Student: A lone phenylalanine stands out on the long helical site of our target, a BZIP domain-containing protein from Malvales.

The target sequence is: MAPFLSLGRRRVAVRSRKGFKSRSRARHGKKRETKEFRGRVKRLKTEMEKRSEEQKDIRERQRQVKDKVTAIEAECEELKRETRFIVQQTARTQIKLGLMFRILKARETGHLDEAALLTQMLRELVRFEEEEKVG

Our 89-residue minibinder starts as: MSEDEKPEQLRPLKRLIKTAKRKNKKPQEQLTEIIEMVIELDDDEDDDEDEEEESEEFEELVDRFEKFSEKYGPFIDEMFEELEEMAEE

Predicted structure:
Amino acid sequence: MAPFLSLGRRRVAVRSRKGFKSRSRARHGKKRETKEFRGRVKRLKTEMEKRSEEQKDIRERQRQVKDKVTAIEAECEELKRETRFIVQQTARTQIKLGLMFRILKARETGHLDEAALLTQMLRELVRFEEEEKVG
Amino acid sequence: MSEDEKPEQLRPLKRLIKTAKRKNKKPQEQLTEIIEMVIELDDDEDDDEDEEEESEEFEELVDRFEKFSEKYGPFIDEMFEELEEMAEE
């Protein structure tokens, strides 16, 4: 079966309509259409290059932000460790002061068994702290 | 949840921690010396020491501890409360 039937009829219709437009205008129209197509391609190419550069800038800014966030997070963790260490030291100092008060009061009132027990607790705390320093 | 405000809040905290470390150094050294005196007094409860010598050592220990408590006690309590509140955040 012939797919060529539409080509013949298309040619007759083109002749009928060519009389409406002069050859000079038809040729000028094709050249103008080619110029417009090349202009569209150039604009598309420029747009794609601009988008590519914008994506590059965005990725670089994202990396810089990520690096700053990572550095801030590391600083936060260091500060948390330092804060917990100082809190622990201060809490141990308060415990030592409390033990000292109780030891001295127990000795003053003649409760030497209590004083000995509390002194042993203090001794153990000091020993534990020394082992932490050595590791 | 935290935005850009956390870096600015970290600077005052870093200063407080640095200050707390510096200010706690001397009281810790003095307290260690006083604690050693208490431990030695307990170790010296052996049979050969006079009650009068033990009483004099005890009174000196009490005096040193009272002076330490008067000088540093409020500071240590204040520092602990401030630091503990910050640690809970």

How are mutations to the binder judged?

Tutor: Every structure and outcome comes from a computed model of the interface, not from measurement.

Student: The first design changes P to Q at position 7, F to L at 65 and Y to H at 72. P7 touches target I72, F65 meets target L97, M100, F101 and L104, and Y72 has no steady partner. What is the predicted effect on binding?

Tutor: Improvement. L65 keeps all but L97, Q7 only grazes I72, and H72 stays free. Binder N24 and Q28 gain target Q89, and binder L31 gains T93, so the first helix may sit better. No single mutation can be credited, and all three enter the current lead.

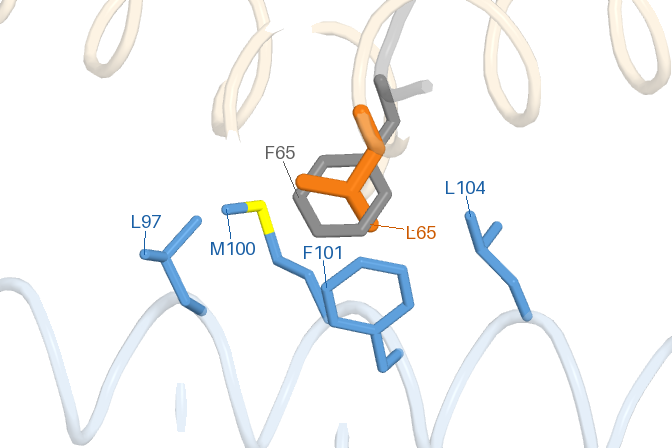
F to L at position 65, with the old side chain gray, the new one orange, and target L97, M100, F101 and L104 blue. Dashes in these pictures mark polar contacts in a single prediction; some don't hold up in repeat predictions, and the text doesn't count them.

Student: E3 touches target K68. Does E to L at position 3, with L to Y at 65 in that hydrophobic patch, make a better predicted binder?

Tutor: No, it's about the same, so neither is kept. L3 adds target V69 and I72, and Y65 hydrogen-bonds to the target's L97 backbone. Packing lost elsewhere may offset these gains.

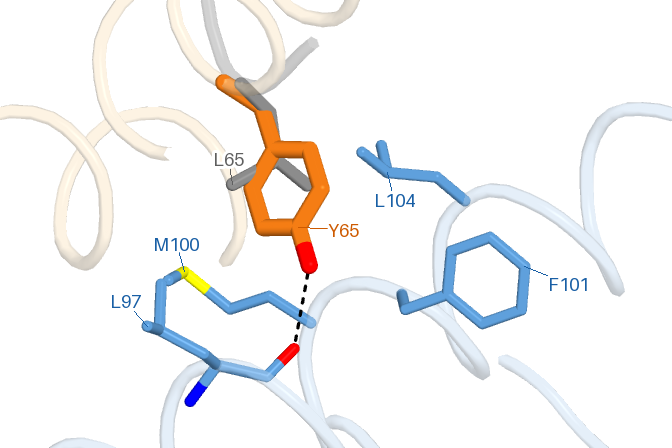
L to Y at position 65, beside target L97, M100, F101 and L104.

Student: L41 contacts target R107, E66 grazes target F101, and L83 rests on target T83 and I86. Will L to V at position 41, E to Q at 66 and L to Q at 83 strengthen modelled binding?

Tutor: No, they weaken it. V41 loses the backbone hydrogen bond to R107, Q83 moves to target V87, and binder D42 loses its salt bridge to target R123. Any of these could contribute.

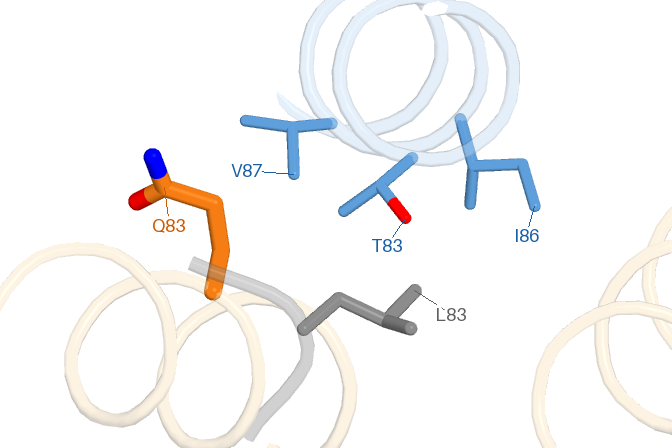
L to Q at position 83, beside target T83, I86 and V87.

Student: True or false: E to M at position 3, by target K68, with L to K at 41, by target R107, is predicted to outperform the current lead.

Tutor: False, it underperforms. M3 reaches target V69 and I72, but K41 nearly lets go of R107, plausibly because two positive charges repel.

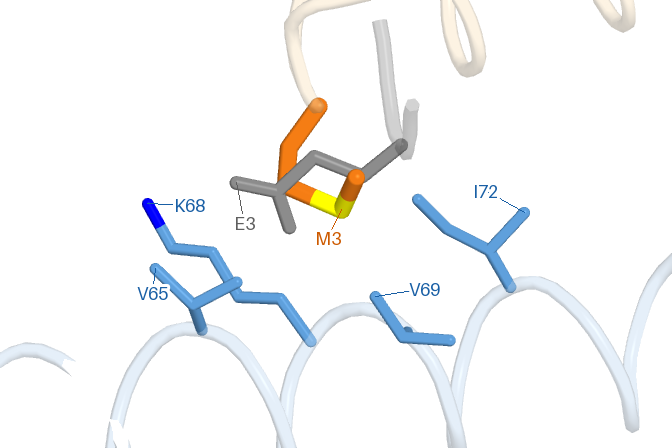
E to M at position 3, beside target V65, K68, V69 and I72.

Student: I17 lies against target L79 and E82, and A20 against target I86. What verdict describes the prediction for I to V at position 17 with A to I at 20?

Tutor: Improvement. Both keep their partners and join the current lead. The larger I20 may cover I86 better, but the contacts don't clearly explain the gain.

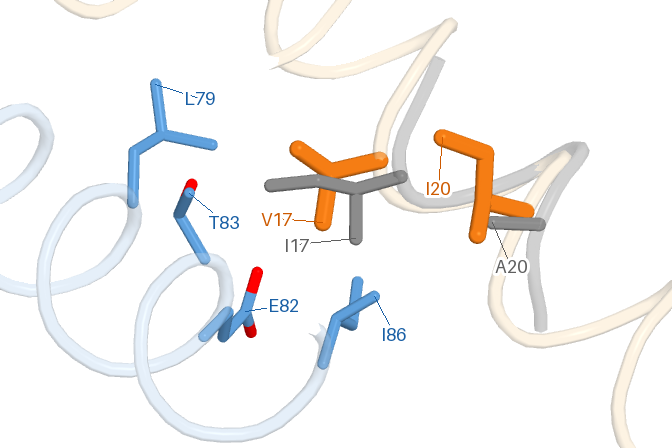
I to V at position 17 and A to I at 20, beside target L79, E82, T83 and I86.

Student: K6 just brushes target I72, as L13 does target L79. Does K to M at position 6 with L to K at 13 improve predicted binding?

Tutor: Yes, and both are carried forward. M6 settles against I72, which probably suits a hydrophobic neighbour, while K13 stays marginal. Binder E45 also bridges to target R107, and binder D77 regains a hydrogen bond to target Q94.

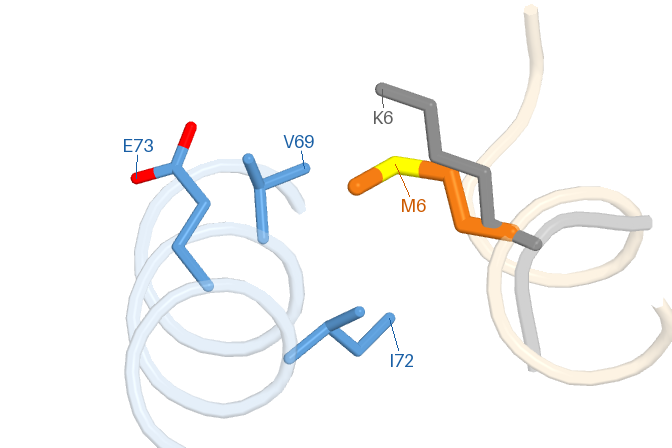
K to M at position 6, beside target V69, I72 and E73.

Student: E3 touches target K68, I39 meets target L122 and R123, and E59 has no steady partner. Will E to L at position 3, I to N at 39 and E to N at 59 engage the target more strongly in the model?

Tutor: No, far less strongly. The binder shifts, L3 lands on target F101, and N39 loses contact. Since L3 was tolerated earlier, losing the hydrophobic I39 is a reasonable suspect.

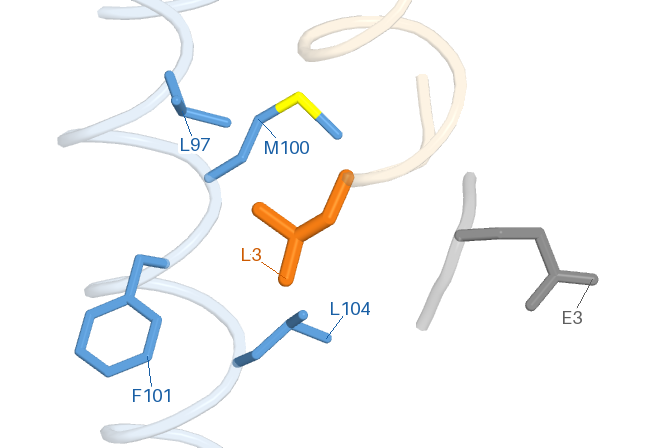
E to L at position 3, overlaid near target L97, M100, F101 and L104.

Student: E45 pairs with target R107, E66 grazes target F101, and L83 covers target T83, I86 and V87. True or false: E to F at position 45, E to D at 66 and L to T at 83 should beat the current lead.

Tutor: False, they tie in the prediction. F45 gives up the salt bridge, D66 stays marginal, and T83 holds only I86. New packing by binder K13, I20 and M79 may compensate. The current lead stays.

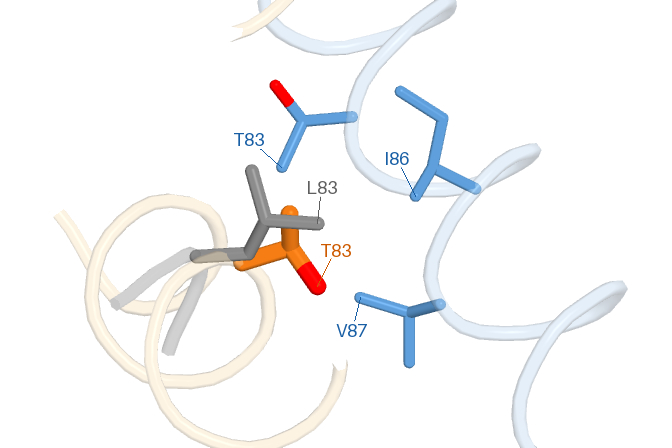
L to T at position 83, beside target T83, I86 and V87.

Student: Take I to N at position 39, by target L122 and R123, with F to H at 58, whose ring meets target L104, R107 and E108. The computed consequence?

Tutor: Decline. N39 hydrogen-bonds to R123 and H58 to the L104 backbone, but they lose L122 and E108 respectively. Polar bonds seem a poor trade for hydrophobic packing here.

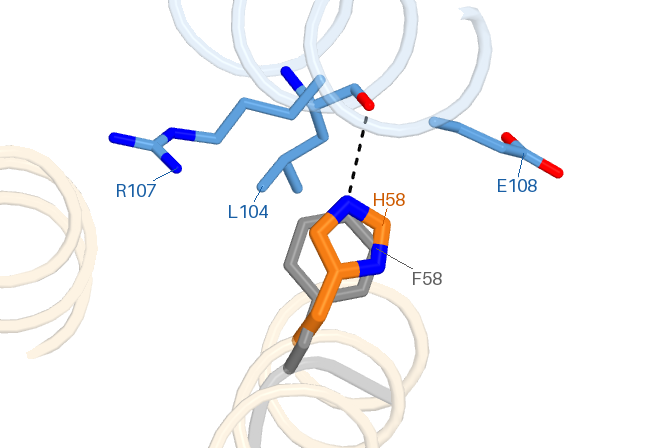
F to H at position 58, beside target L104, R107 and E108.

Student: I34 touches target M100, while D42 meets target T119 and pairs with R123. Does I to L at position 34 with D to Q at 42 give a better modelled binder?

Tutor: No, a comparable one, and neither is kept. L34 retains M100. Q42 trades the salt bridge for a hydrogen bond to target R107 and contact with I103, perhaps an even exchange.

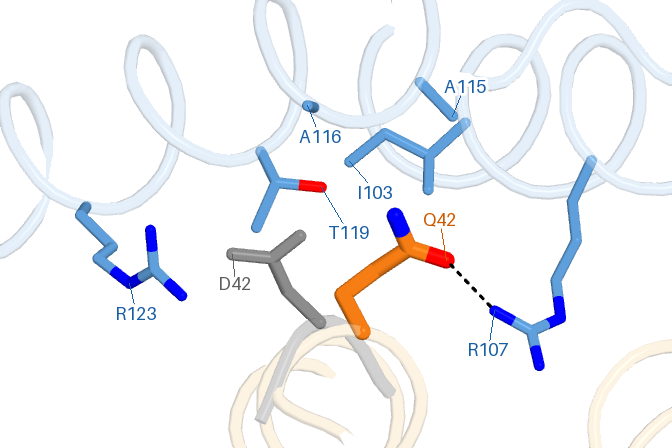
D to Q at position 42, beside target I103, R107, T119 and R123.

Student: Q28 touches target Q89 and hydrogen-bonds to T93, F68 rests on target L97, and D77 hydrogen-bonds to target Q94. Will Q to R at position 28, F to L at 68 and D to N at 77 tighten predicted binding?

Tutor: No, it becomes far weaker, with no reliable placement from which to read contacts. Disturbing three central contacts together may be too much.

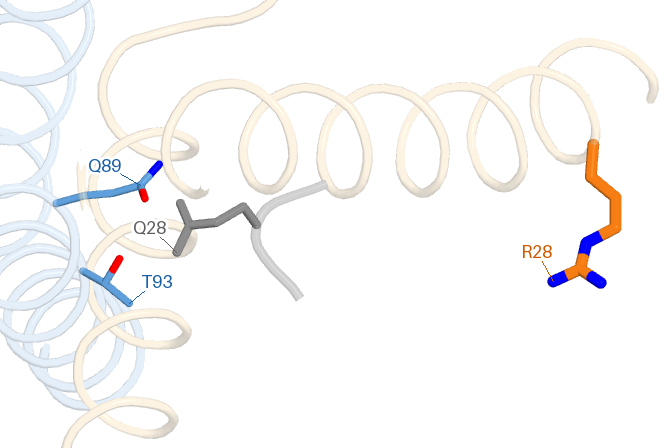
Q to R at position 28, overlaid near target Q89 and T93.

Student: L31 sits on target T93 and L97, and E89 skims target K80. True or false: L to R at position 31 with E to F at 89 is expected to outperform the current lead.

Tutor: False, it falls far behind, and the binder's position is uncertain. A charge forced against hydrophobic L97 is a likely cause, though it isn't isolated.

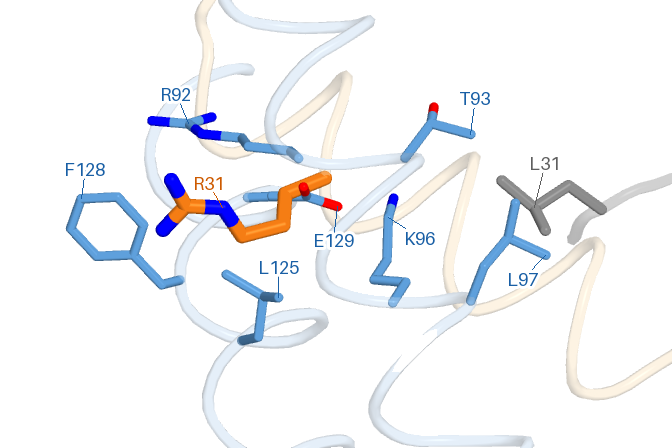
L to R at position 31, overlaid near target T93, K96 and L97.

Student: K13 grazes target L79, I34 touches target M100, and L65 meets target M100, F101 and L104. A verdict on the predicted effect of K to S at position 13, I to K at 34 and L to I at 65?

Tutor: Decline, and a large one. No trustworthy arrangement emerges. Lysine beside M100 may spoil the hydrophobic patch, or isoleucine's branching may fit poorly at 65.

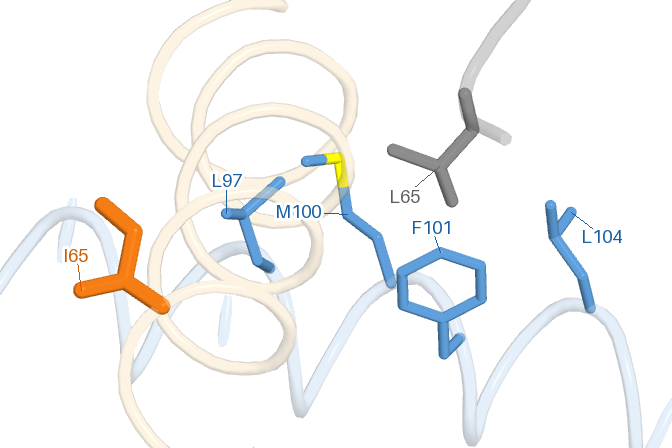
L to I at position 65, overlaid near target L97, M100, F101 and L104.

Student: D43 pairs with target R123, and S69 touches target F101. Does D to Q at position 43 with S to A at 69 improve computed binding?

Tutor: No, it's much the same, so the current lead stands. A69 keeps F101, while Q43 hardly reaches R123. That salt bridge seems dispensable, perhaps because binder D42 also pairs there.

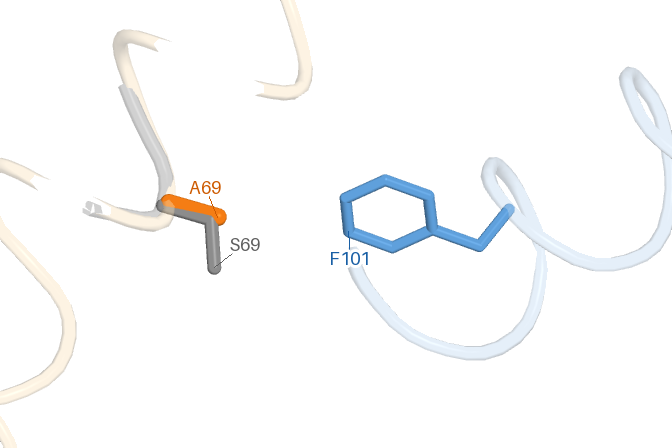
S to A at position 69, beside target F101.

Student: E3 touches target K68, K21 meets target E82 and I86, and E89 skims target K80. Will E to I at position 3, K to R at 21 and E to G at 89 bind more strongly in the model?

Tutor: No, about as strongly, and none is kept. I3 adds target V65 and V69, R21 preserves the E82 salt bridge and I86 contact, and G89 stays peripheral. Extra packing at position 3 again brings no evident benefit.

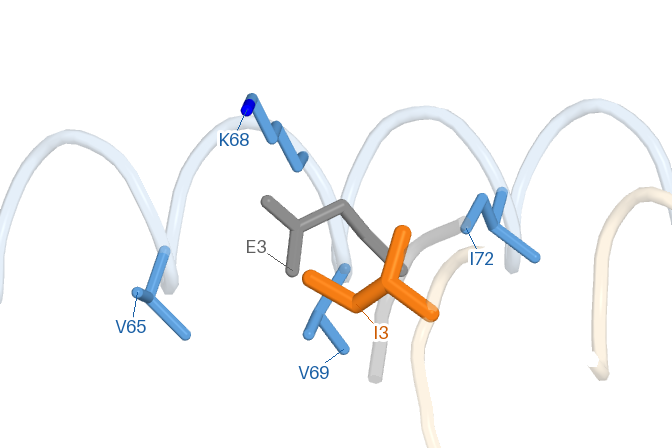
E to I at position 3, beside target V65, K68, V69 and I72.

Student: V38 meets target M100 and I103, L65 meets target M100, F101 and L104, and I76 brushes target T90, T93 and Q94. True or false: V to A at position 38, L to W at 65 and I to R at 76 are predicted to beat the current lead.

Tutor: False, they do far worse. The binder relocates, with A38 and W65 on target F37 and R76 unengaged. Less bulk at 38 and more at 65 may ruin the fit around M100, though the new charge could also matter.

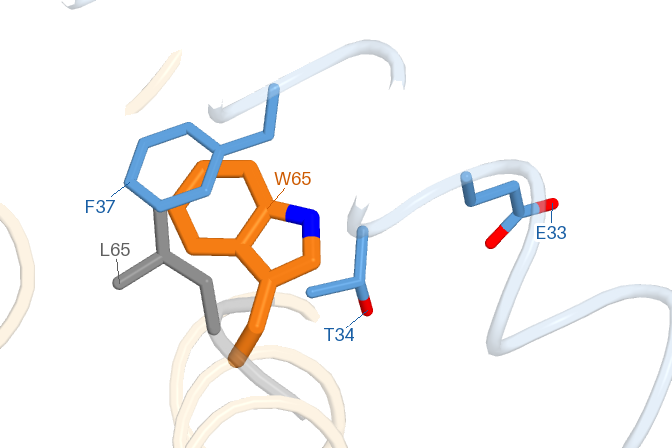
L to W at position 65, overlaid near target E33, T34 and F37.

Student: Which design comes out best overall?

Tutor: The sixth, predicted to bind far better than the start. It carries M6, Q7, K13, V17, I20, L65 and H72.

Its sequence is: MSEDEMQEQLRPKKRLVKTIKRKNKKPQEQLTEIIEMVIELDDDEDDDEDEEEESEEFEELVDRLEKFSEKHGPFIDEMFEELEEMAEE

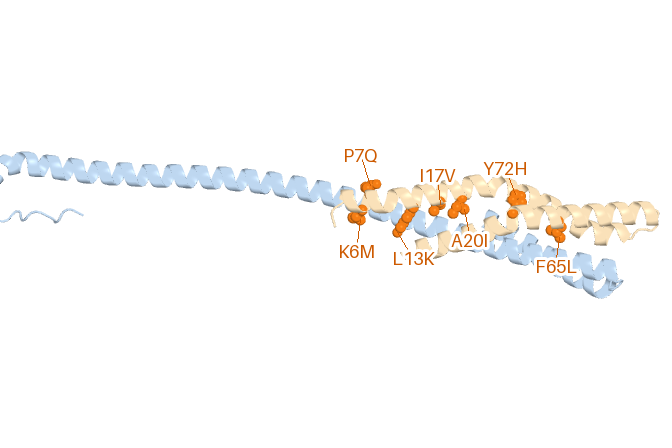
The whole final complex, with the target pale blue, the binder pale orange and side chains that differ from the start as orange spheres.

Student: So what does this target want from a binder?

Tutor: The predictions favor hydrophobic side chains at binder positions 31, 34, 35, 38, 58, 65 and 68, around target L97, M100, F101 and L104, with binder I39 against target L122 and M6 against target I72. Leucine suits position 41, beside target R107, and position 65, where tyrosine is also tolerated.

They also favor hydrogen-bonding side chains at 24, 28 and 77 for target Q89, T93 and Q94, positive ones at 14 and 21 for target E75 and E82, and acidic or amide ones at 42 and 43 near the target's arginines.

Since the mutations come in groups, the cautions are inferences: avoid positive charges at 31, 34 and 41, polar replacements at 39 and 58, and large size changes around target M100.